# Mutating a minibinder against 8-oxo-dGTP diphosphatase

The target is 8-oxo-dGTP diphosphatase: MRLTTLCYIEKDGKYLMLHRTKKKNDENHDKWIGVGGKFEPGESPDECLIREVKEETGLTLTTYQFRGIVTFCSDEWEDEYMHLFTATEFERRSQSDCVHEQVAKADCECPLYGELTECREGTLEWVDKEKVLSLPTWEGDHLFLERLLSDDPQFFSLKVVYEGEHLAKWTFY

The starting binder is: MYTMSIEDYEAMSPEARRYLQAAVGAGDDSDRVDRILRSLEARGDPSAAALIRVLRARLRELREAEQ

This is the structural model for those sequences.
């Protein structure tokens, strides 16, 4: 059983999305997803979330919400519990990550300060929330994305069952 | 608990899909589920037939649990 986090980071009516283009043998190849990854030994969902977002984007999350658990079952891929989050507040790349360390934090003009870190798995883009459902995603992602896009913050449990890339069955609990 | 085939889900209008999401958000609140079901039935949306069956079954389940 894989344990993962997935986060949709929100800013100015947009979600930060990862277009998976760079990794070989990527089950998510050419699809758009949130930011996340696998737990390391001994991690809580929160610890994994914060570490993966920092590693993939350079952002340090400061306000986030545990939105639900998605059980992913497949005939081709390992079963997965995906811990789903949204995040609304974060610190951009810190002064300690900026090569212009001699500049006061408020006065830093480094072009990378506040910019996203390049992600080895693909390209990060801020996508209008209105367009997210039009992106190439796993079919089952629409089910939880519609939950996230609603105004209802209630925690949910969703199971999705795939045959290849086709969603064969789903259940909200 | 809510489930249906992907074909039934994809056949639903975007409006009908919002009723599914509202029902998920209602949890075990049978009065909210009842209101959602009645509102959906009043729309007369033919694409929602599978969802209406699912909501009716859920409402029965919730009301029996309250007895």

Every structure and outcome here is a computational prediction, with no experimental confirmation.

## Tyr2 to Lys and Gly27 to His

What impact do Tyr2 to Lys and Gly27 to His have on this binder?

Result: Predicted binding strength decreases.

Binder position 2 lies in a strand and position 27 in a loop. Neither the starting design nor the mutant can be placed reliably on the target, so contacts cannot explain the drop. The starting design remains the parent sequence.

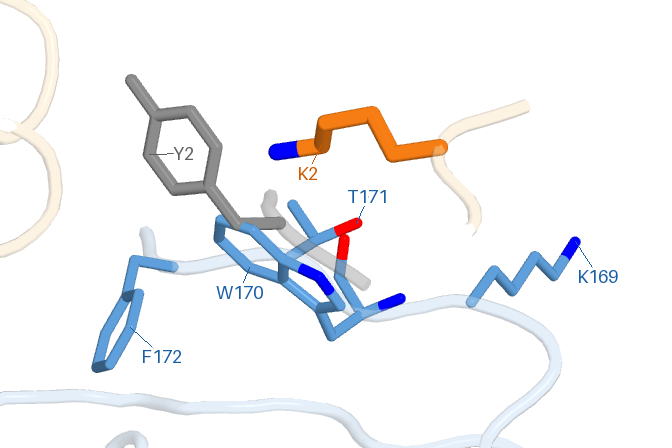
Tyr2 to Lys, with the old binder laid onto the new pose, the old side chain gray, the new one orange, and target Lys169, Trp170, Thr171 and Phe172 blue. Here and below, any dashes link polar atoms that lie close in one sampled model; the description keeps to bonds found in a majority of the models.

## Gln21 to Met

Is Gln21 to Met, in the binder's second helix, a gain or a loss for binding?

Result: A predicted gain.

The binder now settles into a credible position. Met21 rests against target Leu143, Glu146, Arg147 and Phe172, and its backbone hydrogen-bonds to Arg147. A flexible, nonpolar side chain probably suits this patch, where even the charged residues offer hydrocarbon stems. Met21 joins the parent sequence.

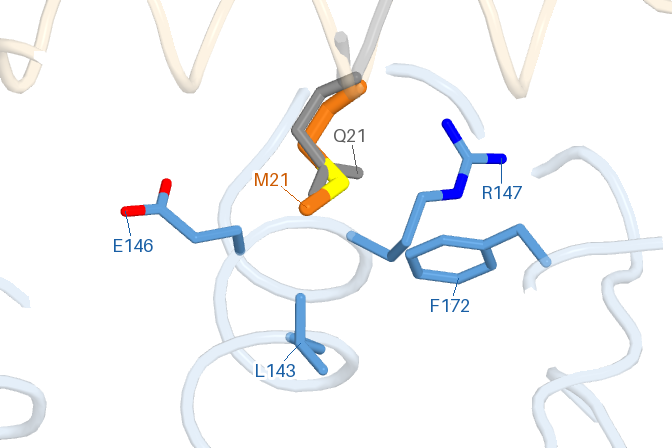
Gln21 to Met, with target Leu143, Glu146, Arg147 and Phe172.

## Met1 to Gly

What does Met1 to Gly do to affinity for the target?

Result: It reduces predicted affinity.

At the tip of the binder chain, Met1 lies against target Thr171 and Tyr173. Glycine has no side chain to cover them, which may be why the binder's placement becomes uncertain. Met1 stays.

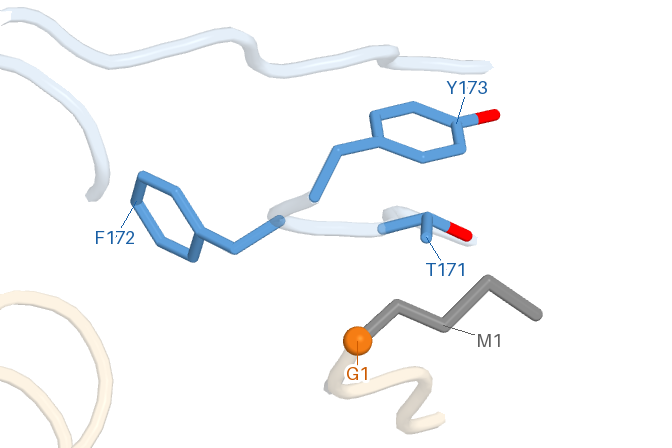
Met1 to Gly, with target Thr171, Phe172 and Tyr173.

## Tyr2 to Ile and Ile6 to Asn

Do Tyr2 to Ile and Ile6 to Asn leave binding unchanged?

Result: No, predicted binding goes up sharply.

Binder position 2 keeps its backbone hydrogen bond with target Phe172. In the first helix, Ile6 contacts only target Leu167, whereas Asn6 also reaches Trp170 and bonds backbone to backbone with Ala168.

Elsewhere, binder Thr3 switches its hydrogen bond from the target's Trp170 backbone to Thr171. The backbones of binder Met4 and Gly25 gain bonds to target Trp170 and Gln154, respectively. The binder's strand seems to pair better with the target's, though neither mutation can be credited alone. Both are carried forward.

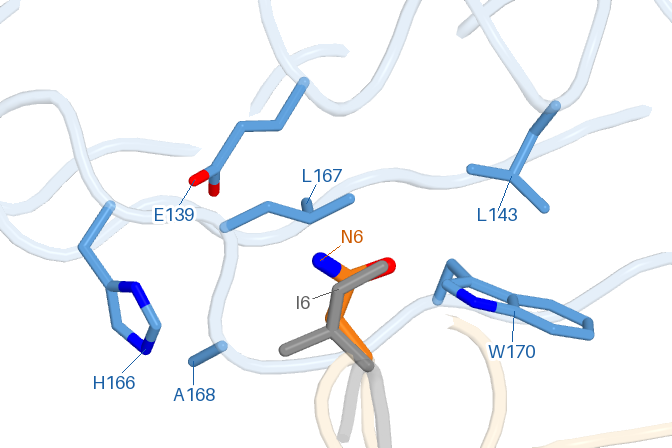
Ile6 to Asn, with target residues including Leu167, Ala168 and Trp170.

## Thr3 to Glu

How does Thr3 to Glu change affinity for the target?

Result: Predicted affinity stays about the same.

At this binder strand position, either side chain touches target Thr171 and hydrogen-bonds to it. The added charge appears to bring nothing extra, and the parent sequence keeps Thr3.

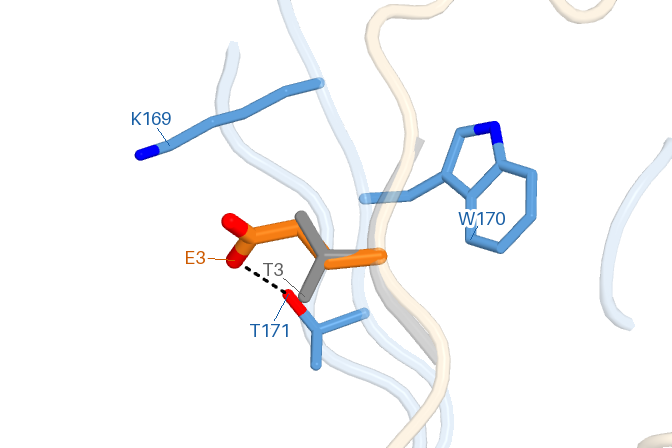
Thr3 to Glu, with target Lys169, Trp170 and Thr171.

## Tyr9 to Val

Does Tyr9 to Val help or hurt?

Result: It hurts predicted binding badly.

Tyr9 extends from the binder's first helix to target Leu143 and Trp170. With valine, the binder has no dependable placement. The short, branched side chain probably cannot span the gap that the aromatic ring fills. Tyr9 stays.

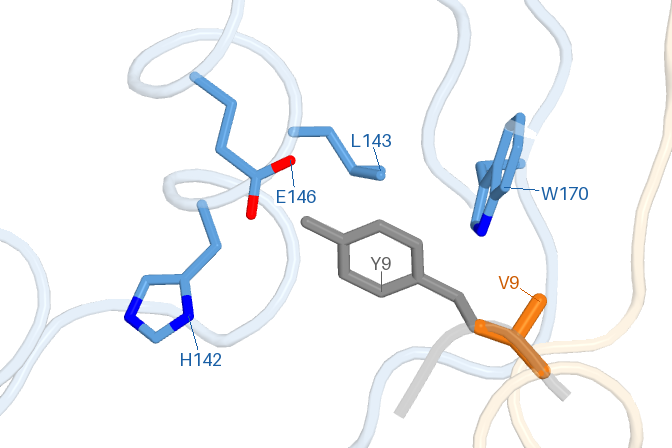
Tyr9 to Val, with target His142, Leu143, Glu146 and Trp170.

## Asn6 to Asp

What is the impact of Asn6 to Asp on binding strength?

Result: Computed binding strength decreases steeply.

Binder Asp6 retains the contact with target Leu167 and the backbone bond with Ala168, but loses Trp170 and brings a negative charge close to Glu139. Since Asn and Asp are nearly the same shape, repulsion is a likely cause. Binder Tyr9 also gains a hydrogen bond to target Glu146, while Met21 loses its bond to target Arg147. Asn6 stays.

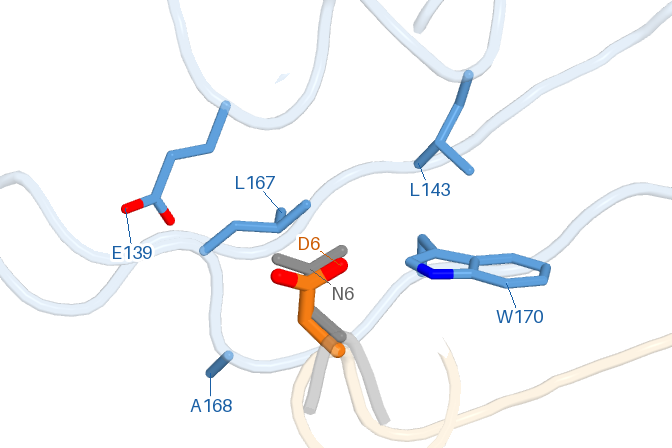
Asn6 to Asp, with target Glu139, Leu143, Leu167, Ala168 and Trp170.

## Asn6 to Trp and Glu10 to Pro

Is the mutant combining Asn6 to Trp and Glu10 to Pro a gain or a loss?

Result: A large predicted loss.

In the parent sequence, Asn6 nestles against target Leu167 and Trp170, while Glu10 only grazes target His142. The mutant cannot be positioned with confidence. Tryptophan may crowd the site, proline may distort the binder's first helix, or both. Neither is kept.

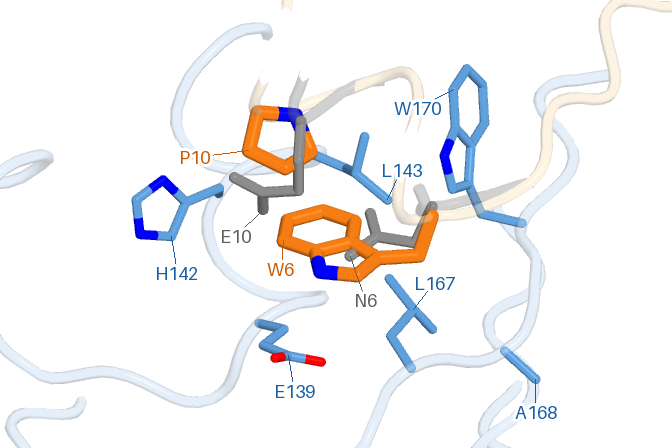
Asn6 to Trp and Glu10 to Pro, with target residues including Glu139, His142, Leu167 and Trp170.

## Leu20 to Met

What does Leu20 to Met do to affinity?

Result: It reduces modelled affinity.

Both side chains reach target Trp170 from the binder's second helix. With methionine, however, binder Asn6 loses touch with that tryptophan, and Met21 loses its backbone bond to target Arg147. Leucine's compact, branched shape may support the surrounding fit better. Leu20 stays.

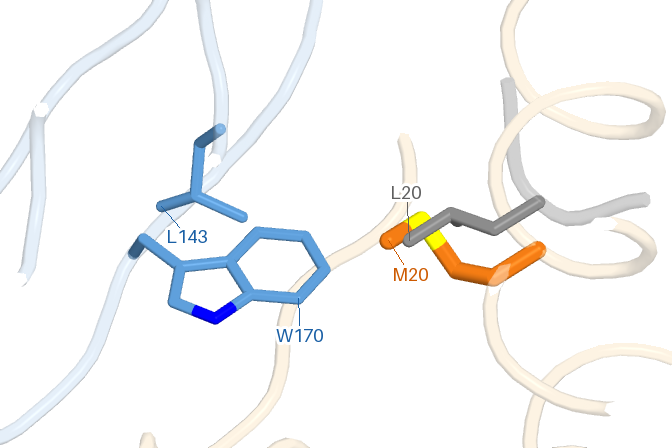
Leu20 to Met, with target Leu143 and Trp170.

## Ser5 to Ile

Does Ser5 to Ile leave binding unchanged?

Result: No, predicted binding goes up.

Binder Ser5 only skims target Ala168, Lys169 and Trp170, and Ile5 skims just the first two. Elsewhere, binder Asn6 gains a hydrogen bond to target Trp170, while Met21 loses contact with target Leu143. Isoleucine favors extended backbones, so it may help indirectly by steadying the binder's strand. Ile5 enters the parent sequence.

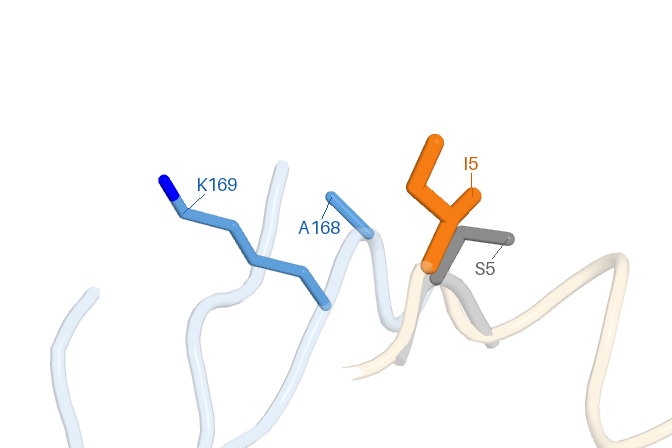
Ser5 to Ile, with target Ala168 and Lys169.

## Glu10 to Lys

How does Glu10 to Lys change affinity?

Result: It is predicted to leave it about unchanged.

Binder Glu10 brushes target His142, whereas Lys10 forms a salt bridge with target Glu139. Meanwhile, binder Met21 loses its backbone bond to target Arg147. These changes may cancel, or each may count for little. Glu10 stays.

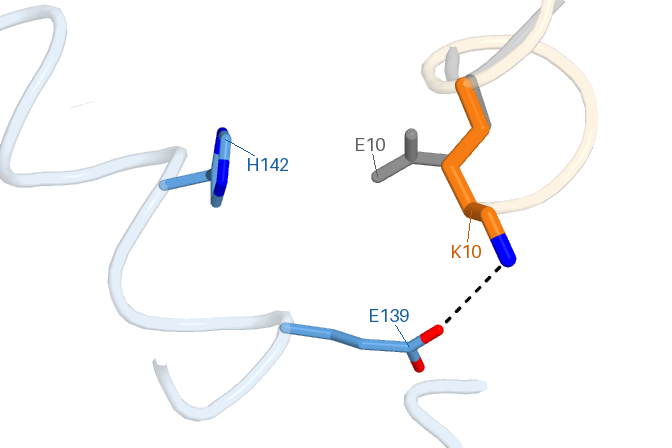
Glu10 to Lys, with target Glu139 and His142.

## Met1 to Gly on the updated parent sequence

With Ile2, Ile5 and Asn6 now in the binder, does Met1 to Gly help or hurt?

Result: It hurts predicted binding.

The binder keeps a defined position this time, but close contact with target Thr171 and Tyr173 gives way to a faint touch along Thr171 to Tyr173. Binder Gly25 also loses its bond to target Gln154. The methionine side chain again seems to supply useful packing, and it stays.

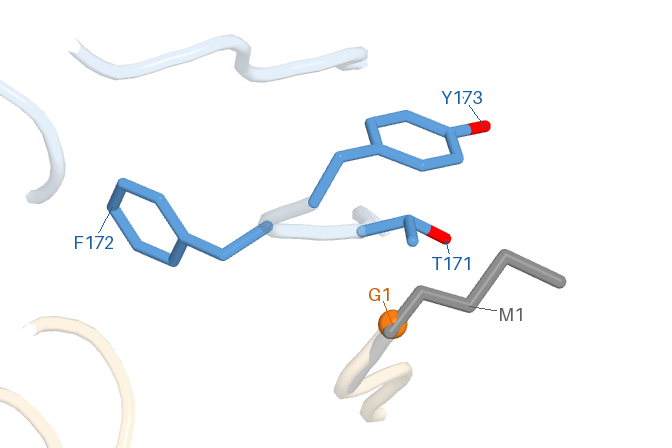
Met1 to Gly, with target Thr171, Phe172 and Tyr173.

## Met4 to Tyr and Glu7 to Asp

What impact do Met4 to Tyr and Glu7 to Asp have on binding strength?

Result: Predicted binding strength decreases greatly.

Binder position 4 keeps its packing and backbone bond with target Trp170, and position 7 still hardly meets target His166. Yet binder Met21 loses its hold on target Glu146 and Arg147. A bulkier ring in the strand might displace the second helix, but the two mutations' effects cannot be separated. Both are dropped.

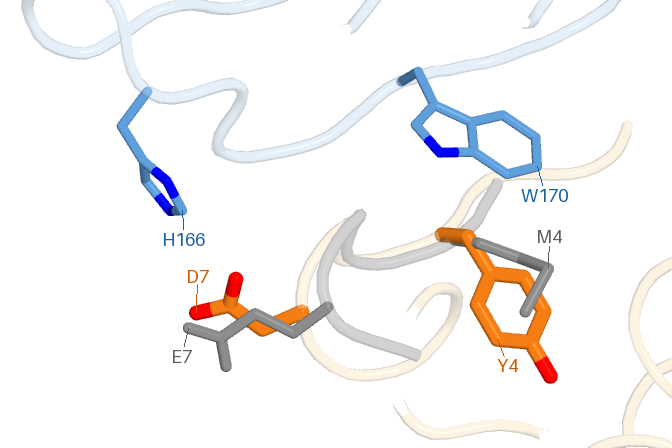
Met4 to Tyr and Glu7 to Asp, with target His166 and Trp170.

## Met1 to Gly and Ile2 to Leu

Is Met1 to Gly together with Ile2 to Leu a gain or a loss?

Result: A computed loss.

Binder Leu2 preserves the backbone bond with target Phe172, but Gly1 makes only glancing contact, and Met21 parts from target Glu146 and Arg147. Since Met1 to Gly is unfavorable by itself, leucine's share is unclear. The parent sequence is unchanged.

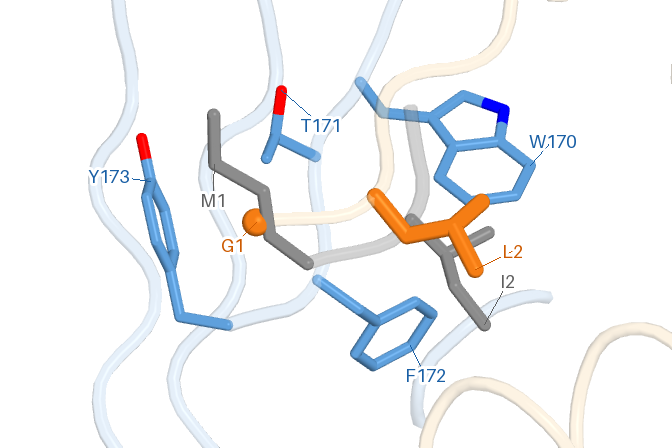
Met1 to Gly and Ile2 to Leu, with target Trp170, Thr171, Phe172 and Tyr173.

## Ile2 to Tyr and Met21 to Gln

What do Ile2 to Tyr and Met21 to Gln, which restore two starting residues, do to affinity?

Result: They reduce predicted affinity.

Binder Tyr2 keeps the backbone bond with target Phe172 and now leans on that residue, as does binder Leu20. Gln21 adds a hydrogen bond to target Arg147 but lacks methionine's contact with Phe172, and binder Gly25 loses its bond to target Gln154. The drop fits the earlier preference for Met21, though Tyr2 may contribute. Neither is kept.

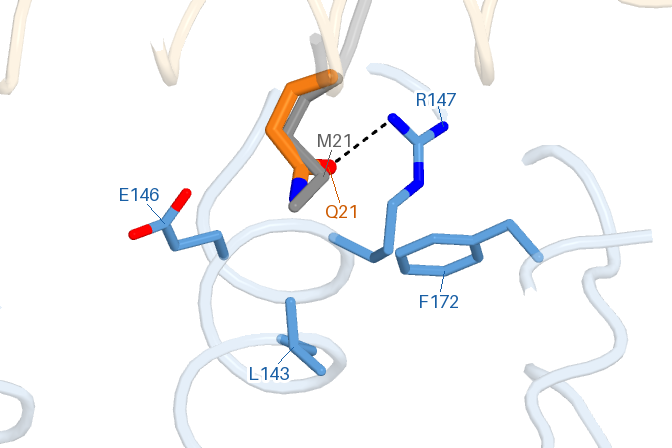
Met21 to Gln, with target Leu143, Glu146, Arg147 and Phe172.

## Ile2 to His

Does Ile2 to His leave binding unchanged?

Result: No, modelled binding goes down sharply.

Binder Ile2 bonds to target Phe172 through its backbone, which histidine could do in principle, yet the mutant has no reliable placement. Contacts alone do not explain this. Isoleucine may be better at holding the strand in shape, and it stays.

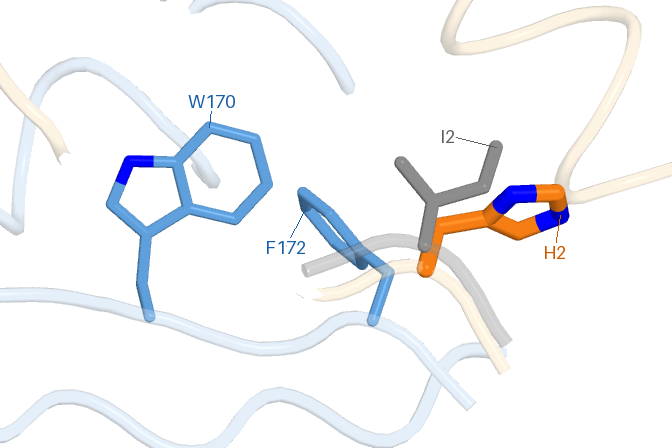
Ile2 to His, with target Trp170 and Phe172.

## Leu20 to Tyr

How does Leu20 to Tyr change affinity?

Result: It is expected to lower it greatly.

Binder Leu20 sits against target Trp170, and with tyrosine the whole arrangement becomes uncertain. Together with the methionine mutant, this suggests a space that suits leucine better than a longer chain or a bulky ring. Leu20 stays.

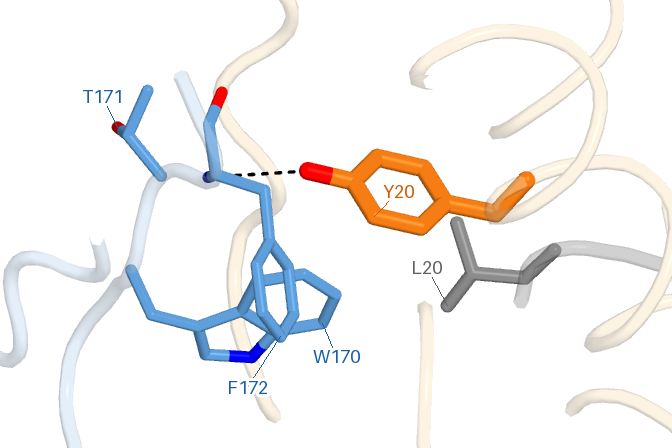
Leu20 to Tyr, with target Trp170, Thr171 and Phe172.

## Tyr9 to Arg and Met21 to Trp

Do Tyr9 to Arg and Met21 to Trp help or hurt?

Result: They hurt predicted binding severely.

Binder Arg9 still contacts target Leu143 and Trp170, and both it and binder Arg17 form salt bridges with target Glu146. Trp21 adds contacts with target Leu143 and Ser150, but the binder's backbone bonds to target Arg147 and Gln154 disappear. Placing a charge against nonpolar surface, or accommodating a large ring, may cost more than the new contacts return. Both mutations are dropped.

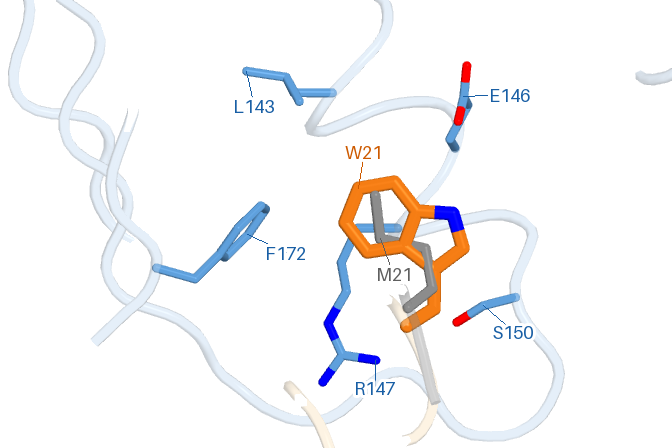
Met21 to Trp, with target Leu143, Glu146, Arg147, Ser150 and Phe172.

## The final design

The best design carries Tyr2 to Ile, Ser5 to Ile, Ile6 to Asn and Gln21 to Met. It is predicted to bind far better than the starting design, with a confidently modelled interface.

Its sequence is: MITMINEDYEAMSPEARRYLMAAVGAGDDSDRVDRILRSLEARGDPSAAALIRVLRARLRELREAEQ

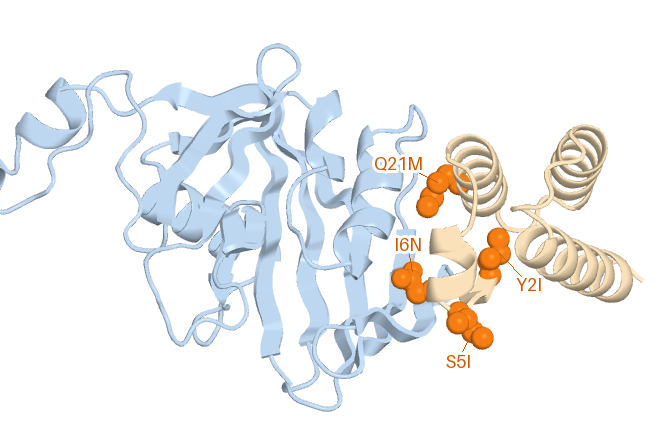
The final complex, with the target pale blue, the binder pale orange, and side chains that differ from the start as orange spheres.

## What this target wants from a binder

The predictions favor a short binder strand paired with the target's own, with backbone bonds from binder positions 2, 4 and neighboring 6 to target Phe172, Trp170 and Ala168. Strand-friendly isoleucine suits binder positions 2 and 5, and position 3 accepts Thr or Glu. Binder Met1 covers target Thr171 and Tyr173.

They also favor surrounding target Trp170 with the binder's nonpolar Met4, neutral polar Asn6, aromatic Tyr9 and compact Leu20. On the second helix, flexible Met21 and small Val24 provide nonpolar contact with target Arg147 and Phe172, while the binder's Gly25 backbone bonds to target Gln154.

In the binder, the predictions disfavor glycine at 1, histidine at 2, a negative charge at 6, a short valine at 9, and methionine or tyrosine at 20. Large rings at 4, 6 and 21, arginine at 9 and proline at 10 are suspect too, though each appears only alongside another mutation. Neither mutant with added salt bridges improves predicted binding, so strand pairing and well-fitted nonpolar side chains look like the better priorities.